Engineer: The target is a PTS EIIA type-2 domain-containing protein from Planctomycetota.

Target sequence: MKISEVLSKERIIINIEWKNKYDVLENLVKVFKASDKVTDETDLIKKVIEREKIKSTGIGGGIGIPHAQSPCVKDVVACLCTSKQGIDFDAVDGKPVNLVFLIVTSEKTNNIYLGLLSRIARLLIDESFKQKIVNSNSPDEILNLISEKEKD

Starting minibinder sequence: MAEEYKELLKEIMEYAEFFDLLVYVIRLIRATLKIKKREGDYSVTFEVVARKFDEALERFGEKYIKGEITSKEFLIELFEILMSR

Folding the sequences together gives this model.
């Protein structure tokens, strides 16, 4: 499964103004209401926030990867936001987050998750690619950048 | 062993059972690239590290999918491959 199959332009938010990570998470999950794969938005918000409180998913290098498993999700769905000013995400390097990639799955998707994990890791370890995403002003441009990177 | 790895392995052993495979795979890869750059070893590029991750998937991916190994066990095997030559 490719990242471009779980992400759509309606689930990409360019240059958000929210600075508090929990406000970001709550608003990002609300983006899933356009998807027929999420049946209980309130429960999903709760699960994402509960996971983030265990240990920050701000992994360093300006990247946050909040995630959760929920029975309210069919298969896998993702959303993405950018922030040029940066989000206070309590990242492990103490720096702001400029790219948030939220991924939510059903509890029975270990094989799908592992395949996506490889693709996500390859995107996010490339600093120049991350900067292209953060500097983009169009959800369509971001999807095209991701689709082209996945062909490599 | 570099301090980044010591802290990260400690976190893996404490938290990885919460389905955090994505977080810790990416953090291991990023730590490896950072450490090798700091050591002046520019032969370890992201492509080299990506191939080491592909090796981990080839060797342990099916076992993980079948539930024969845990996320912690997979991450430890990945760490060993990243440390190898």
């Amino acid at each position: 499964m490719k990242i471009s199959e779980v992400l759509s332009k309606e689930r990409i938010i360019i240059n958000i103004e929210w600075k508090n990570k929990y406000d970001v998470l709550e608003n990002l999950v609300k983006v899933f209401k356009a998807s027929d794969k999420v049946t209980d938005e309130t429960d999903l918000i709760k699960k994402v926030i509960e996971r983030e409180k265990i240990k920050s998913t701000g992994i360093g290098g300006g990247i946050g990867i909040p995630h959760a498993q929920s029975p309210c999700v069919k298969d896998v769905v993702a959303c993405l936001c950018t922030s040029k000013q940066g989000i206070d995400f309590d990242a492990v390097d103490g720096k702001p987050v400029n790219l948030v990639f939220l991924i939510v799955t059903s509890e029975k998707t270990n094989n799908i998750y592992l395949g996506l994990l490889s693709r996500i890791a390859r995107l996010l370890i490339d600093e120049s690619f991350k900067q292209k995403i953060v500097n983009s002003n169009s959800p369509d441009e971001i999807l095209n950048l991701i689709s082209e990177k996945e062909k490599d | 062993m570099a301090e980044e790895y010591k802290e990260l392995l400690k976190e893996i052993m404490e938290y990885a059972e919460f389905f955090d495979l994505l977080v810790y795979v990416i953090r291991l890869i990023r730590a490896t690239l950072k450490i090798k750059k700091r050591e002046g070893d520019y032969s370890v590029t992201f492509e080299v590290v990506a191939r080491k991750f592909d090796e981990a998937l080839e060797r342990f991916g099916e076992k993980y999918i079948k539930g024969e190994i845990t996320s912690k066990e997979f991450l430890i095997e990945l760490f060993e491959i990243l440390m190898s030559r």

Analyst: Every structure and outcome here is a prediction, not an experimental measurement.

Engineer: True or false: editing the binder's Asp20 to Ile and Arg30 to Lys would boost its affinity.

Analyst: False; predicted affinity falls sharply. In helix 2, Asp20 forms a salt bridge with target Arg51 and a hydrogen bond to target His67, while Arg30 only grazes the target. The mutant has no reliable placement, so its contacts are unknown. Isoleucine cannot make either of aspartate's bonds, a plausible cost, but the two edits cannot be separated. The start remains our reference.

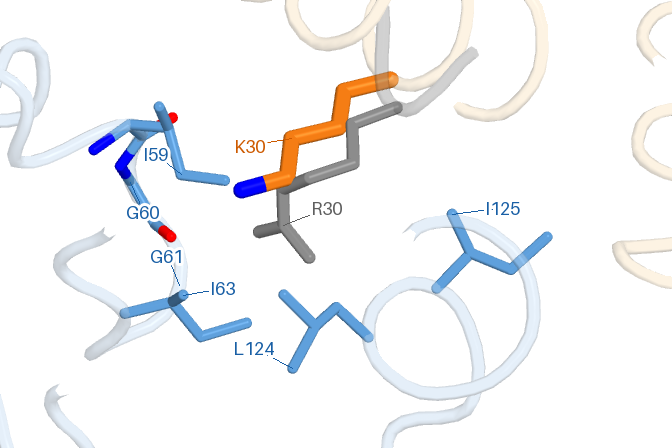
Arg30 to Lys, overlaid on the reference pose, with the old side chain gray, the new one orange, and target residues including Ile59, Gly60 and Leu124 blue. Here and below, any dashes link polar atoms that lie close in one sampled model; the description keeps to bonds found in a majority of the models.

Engineer: Does Phe46 to Lys make this binder stickier?

Analyst: Yes, it is predicted to be stickier. Phe46, in helix 3, rests against target Ile125. Lysine keeps that contact and adds packing and a salt bridge with target Asp126. Elsewhere, binder Arg30 gains a hydrogen bond to the backbone of target Gly60, and binder Phe53 reaches target Ala121. This spot may prefer a flexible chain with a polar tip to an aromatic ring. The mutant becomes the reference.

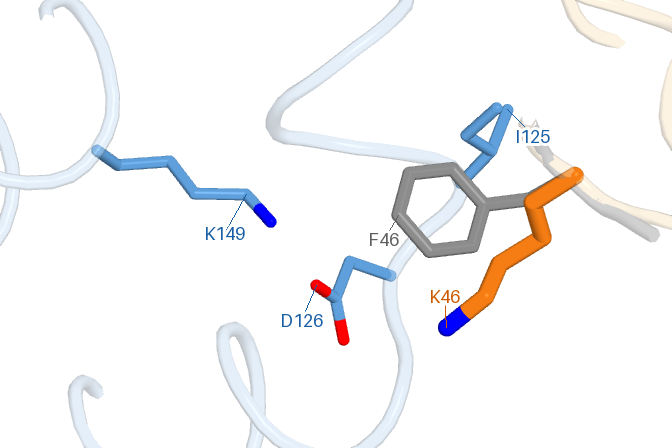
Phe46 to Lys beside target Ile125, Asp126 and Lys149.

Engineer: Do Leu21 to Met and Lys46 to Phe leave binding intact?

Analyst: No, they impair predicted binding. Methionine, in helix 2, meets target Leu117 as leucine does. Phenylalanine loses the salt bridge to target Asp126, and the contacts with target Gly60 and Ala121 go too. Undoing the previous edit could explain the decline, leaving methionine's effect unclear. We keep Leu21 and Lys46.

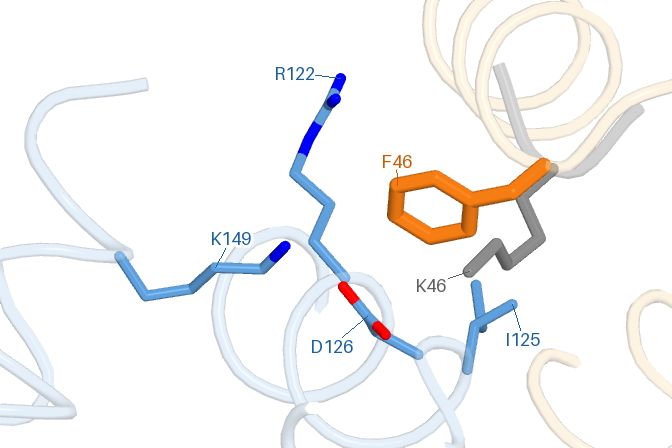
Lys46 to Phe near target Arg122, Ile125, Asp126 and Lys149.

Engineer: What does Arg30 to Asp do to affinity?

Analyst: It lowers the computed affinity. Arginine donates a hydrogen bond to the backbone of target Gly60, whereas aspartate makes no lasting contact. It is probably too short, and its carboxylate cannot donate that bond. Arg30 stays.

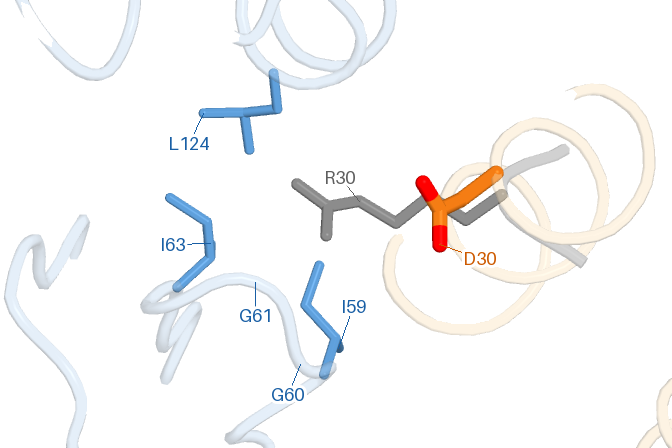
Arg30 to Asp near target Ile59, Gly60 and Gly61.

Engineer: What's the binding verdict on Tyr24 to Glu with Phe53 to Ile?

Analyst: Unfavorable: much weaker predicted binding. Tyr24, in helix 2, only brushes target Lys55, but Phe53, in helix 3, lies across target Leu117, Ser118 and Ala121. No dependable bound arrangement emerges for the mutant. Losing the broad ring against that target helix may matter, though the new charge could also contribute. Neither edit is kept.

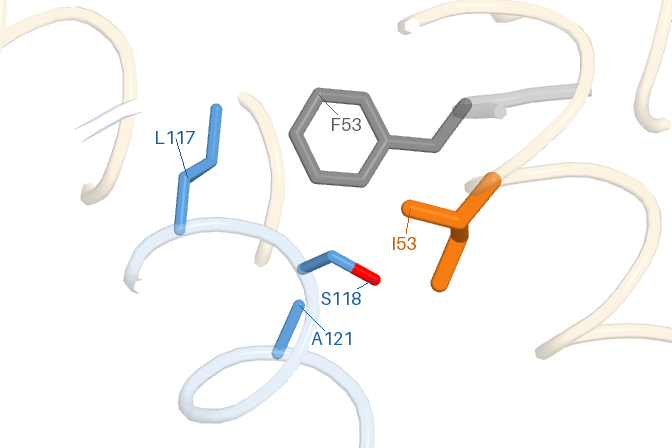
Phe53 to Ile with target Leu117, Ser118 and Ala121.

Engineer: I only have budget for mutants that improve binding. Does Glu11 to Arg qualify?

Analyst: It doesn't; predicted binding drops steeply. Glu11, in helix 1, sits against target Lys55, and the mutant cannot be placed with confidence. Swapping a negative charge for a positive one beside lysine may cause repulsion, although the original contact alone hardly explains so large a loss. Glu11 stays.

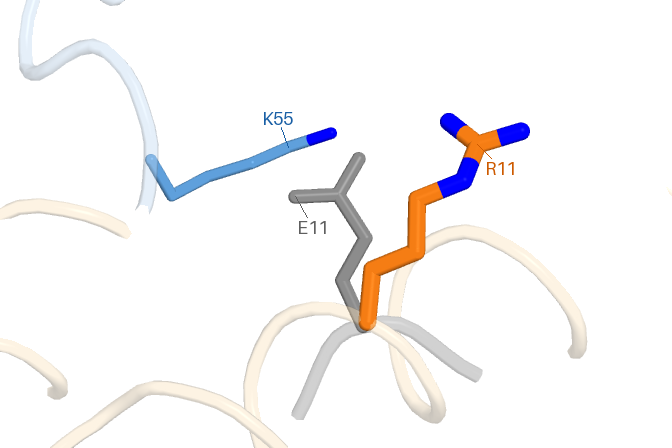
Glu11 to Arg, overlaid on the reference pose, beside target Lys55.

Engineer: True or false: Lys46 to Glu would boost affinity.

Analyst: False; predicted affinity stays about level. Glutamate still touches target Ile125, but faces target Asp126 with a like charge instead of a salt bridge. Binder Glu47 gains a bridge to target Arg122, which may compensate. The bridge at position 46 therefore looks dispensable. The reference keeps lysine.

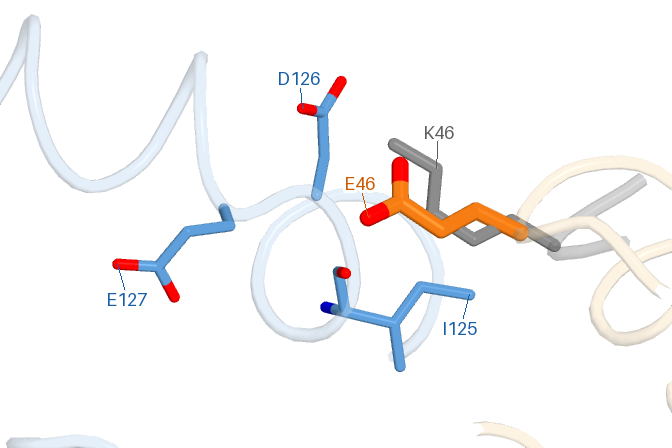
Lys46 to Glu beside target Ile125, Asp126 and Glu127.

Engineer: Does editing the binder's Ile65 to His make it stickier?

Analyst: No, less sticky in the prediction. This helix 3 isoleucine nestles against target Asn111 and Leu114. Histidine merely skims target Asn110, and binder Phe53 loses target Ala121. A polar ring probably fits the leucine surface less well than a branched hydrocarbon. The reference is unchanged.

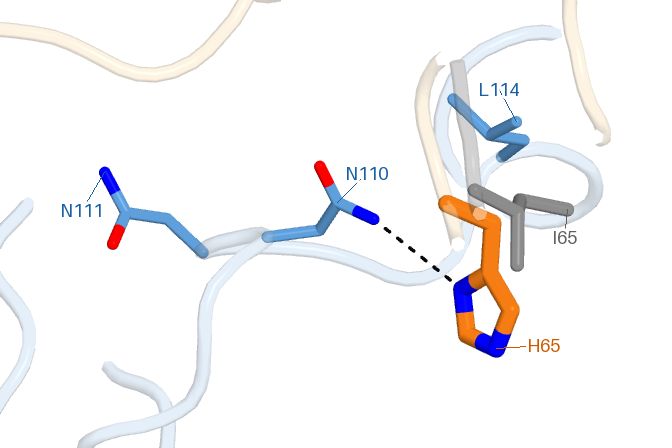
Binder Ile65 to His with target Asn110, Asn111 and Leu114.

Engineer: Do Tyr15 to Phe and Ile26 to Tyr leave binding intact?

Analyst: No, they severely impair modelled binding. Position 15, in helix 1, loses its hold on target Ile54. Ile26, in helix 2, contacts target Ile59, Ala121 and Leu124; tyrosine trades Ala121 for target Ile63 and Ile125. Binder Phe19 and Val23 gain contacts, but binder Arg30 and Phe53 lose target Gly60 and Ala121, respectively. The bulky ring may crowd this hydrophobic patch, though either edit could be responsible. Both are dropped.

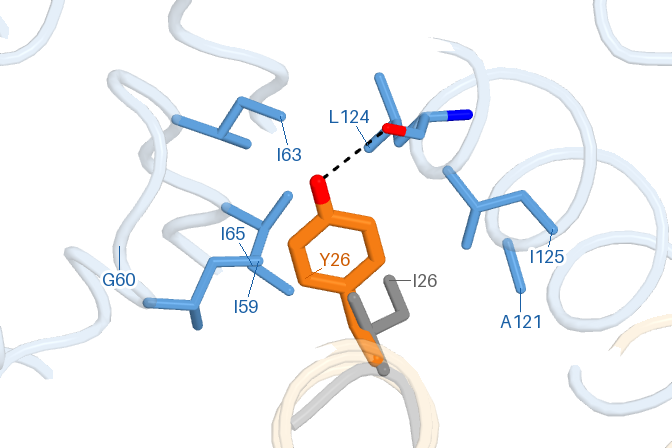
Ile26 to Tyr among target Ile59, Ile63, Ala121, Leu124 and Ile125.

Engineer: What does Phe19 to Gly do to affinity?

Analyst: It raises predicted affinity. Phe19, in helix 2, leans on target His67, Ala68, Thr105 and Tyr113, with a backbone hydrogen bond to His67. Glycine scarcely reaches that histidine, so the contacts don't explain the gain. Removing the ring might relieve crowding or let the backbone settle. Gly19 enters the reference.

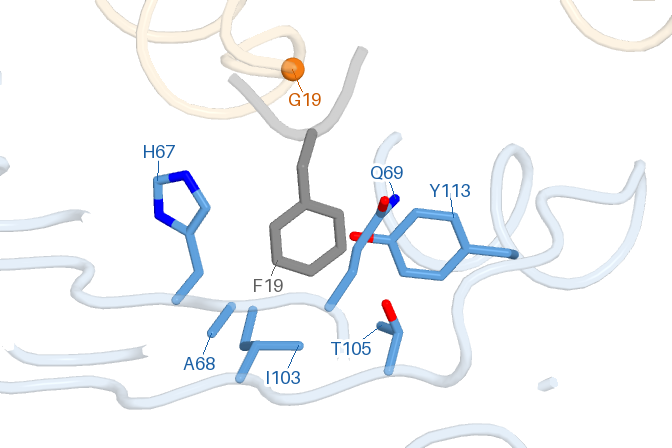
Phe19 to Gly near target His67, Ala68, Thr105 and Tyr113.

Engineer: What's the verdict on Ile26 to Val with Ala31 to Leu?

Analyst: Favorable: stronger predicted binding. Valine retains target Ile59, Ala121 and Leu124 and adds target Ile65. Position 31, also in helix 2, has no stable target contact either way. Binder Arg30 exchanges its bond to target Gly60 for a salt bridge with target Glu127, and binder Tyr64 eases off target Leu114. Valine may seat more easily, or leucine may support the binder's fold; neither is isolated. Both carry forward.

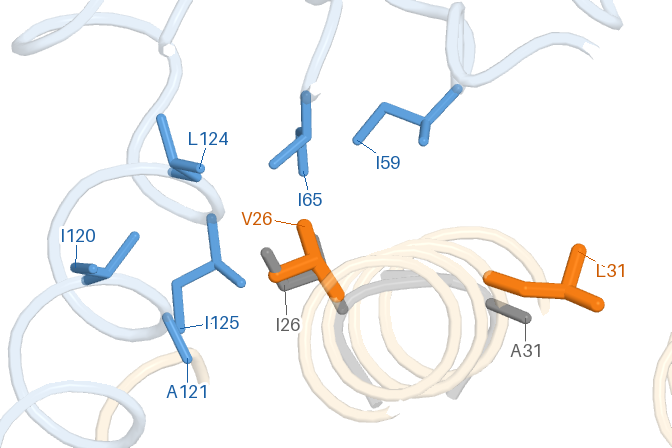
Ile26 to Val and Ala31 to Leu with target Ile59, Ile65, Ala121 and Leu124.

Engineer: On a budget reserved for better binding, does binder Ile65 to Val qualify?

Analyst: It doesn't; computed binding is about flat. Isoleucine now touches target Thr109, Asn110 and Leu114, and valine keeps these while adding target Asn111. Either branched hydrocarbon seems adequate here. The reference retains isoleucine.

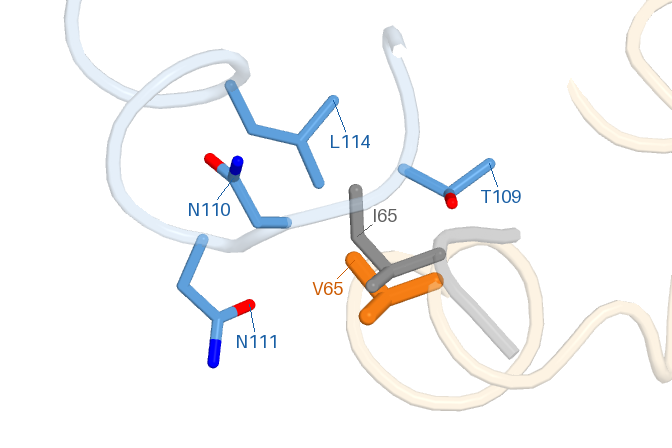
Binder Ile65 to Val beside target Thr109, Asn110, Asn111 and Leu114.

Engineer: True or false: Ile29 to Met with Tyr64 to Leu would boost affinity.

Analyst: True, predicted affinity goes up. In helix 2, methionine keeps isoleucine's contact with target Ile125 and extends to target Ala121. In helix 3, leucine settles against target Leu114, which tyrosine only grazes. Binder Phe18 shifts from target Gln69 to Asn110 and Tyr113, and binder Gly19 gains a backbone hydrogen bond to that tyrosine, while the bridge to target Glu127 disappears. Both edits plausibly improve hydrophobic fit, but their shares are unknown. This is the new reference.

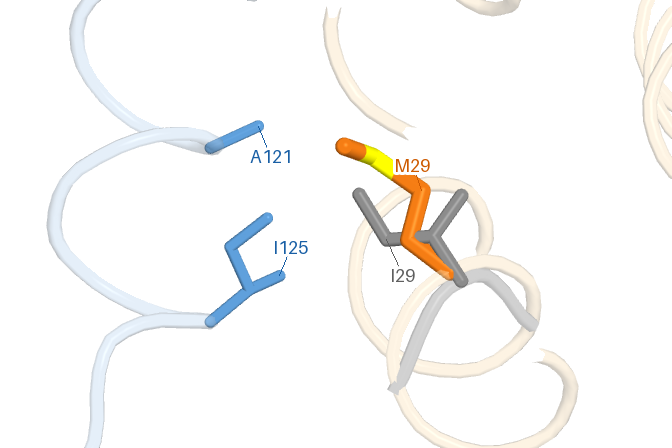
Ile29 to Met with target Ala121 and Ile125.

Engineer: Does Leu57 to Ile make the binder stickier?

Analyst: No, it is expected to be about equally sticky. Leu57, in helix 3, presses on target Leu114, and isoleucine hardly reaches it. Binder Leu64 and Ile65 also cover that residue, perhaps cushioning the loss. Leu57 stays.

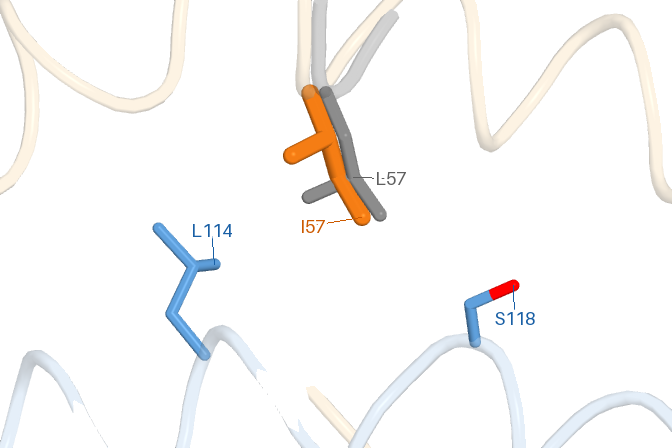
Leu57 to Ile near target Leu114 and Ser118.

Engineer: Does Phe18 to Leu leave binding intact?

Analyst: Yes, predicted binding is essentially untouched. The helix 2 ring lies against target Asn110 and Tyr113, whereas leucine just brushes target Thr109. Binder Gly19 and Leu22 lose their backbone hydrogen bonds to target Tyr113, and Leu22 leaves target Phe101. Binder Arg30 regains its bridge to target Glu127, possibly offsetting those losses. We keep Phe18.

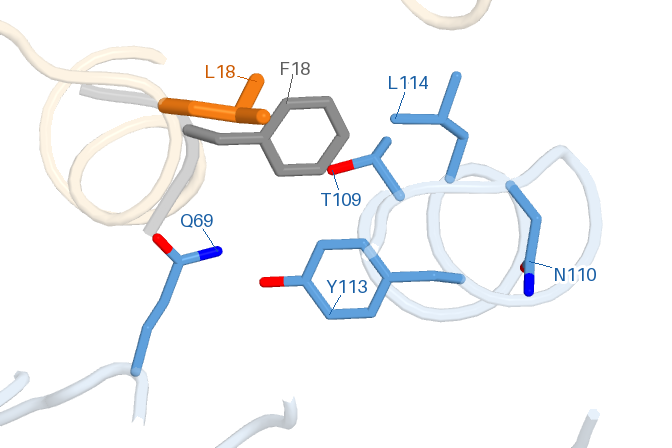
Phe18 to Leu near target Thr109, Asn110 and Tyr113.

Engineer: What does Lys46 to Arg do to affinity?

Analyst: Nothing meaningful; predicted affinity holds steady. Arginine preserves the packing against target Ile125 and Asp126 and the salt bridge to the latter, while approaching the like charge of target Lys149. The position seems tolerant of different charged side chains. Lys46 stays.

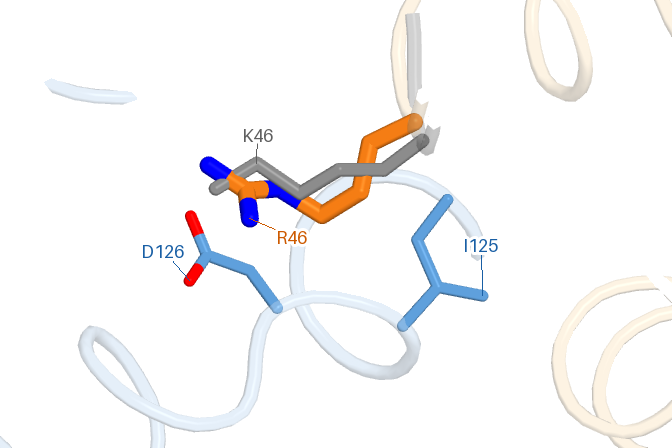
Lys46 to Arg beside target Ile125 and Asp126.

Engineer: Which design comes out best overall?

Analyst: The current reference, carrying Phe19 to Gly, Ile26 to Val, Ile29 to Met, Ala31 to Leu, Phe46 to Lys and Tyr64 to Leu. It ranks far above the start, with a confidently predicted interface.

Its sequence: MAEEYKELLKEIMEYAEFGDLLVYVVRLMRLTLKIKKREGDYSVTKEVVARKFDEALERFGEKLIKGEITSKEFLIELFEILMSR

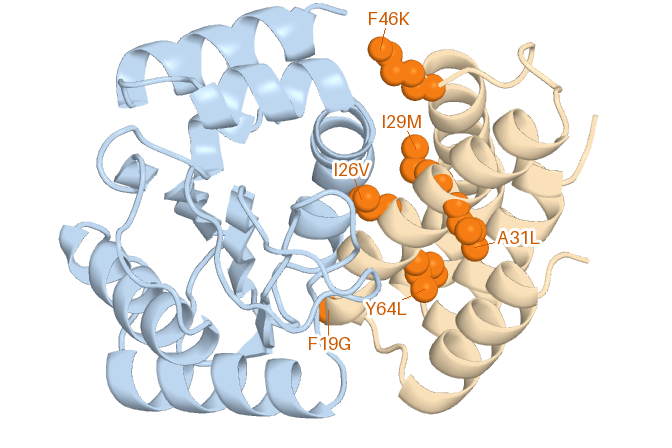
The whole final complex, with the target pale blue, the binder pale orange and side chains that differ from the start as orange spheres.

Engineer: What does this target want from a binder?

Analyst: The predictions favor hydrophobic coverage of the target helix from Tyr113 to Ile125 and the neighboring target Ile59 and Ile65. Binder helix 2 supplies Leu21, Leu22, Val23, Val26 and Met29. Helix 3 adds aromatic Phe53 and aliphatic side chains at 57, 64 and 65, which gather around target Leu114.

Around that core, they favor binder Glu11 beside target Lys55, arginine over aspartate at 30, and glycine over phenylalanine at 19. At binder position 46, lysine, arginine and glutamate fare similarly. Binder Asp20 and Asp54 pair with target Arg51 and Arg122, respectively, though neither is tested alone.

They disfavor reversing the binder's charge at 11 or 30, phenylalanine at 46 and histidine at 65. Isoleucine at 20 or 53 and tyrosine at 26 also look risky, but those warnings rest on paired edits.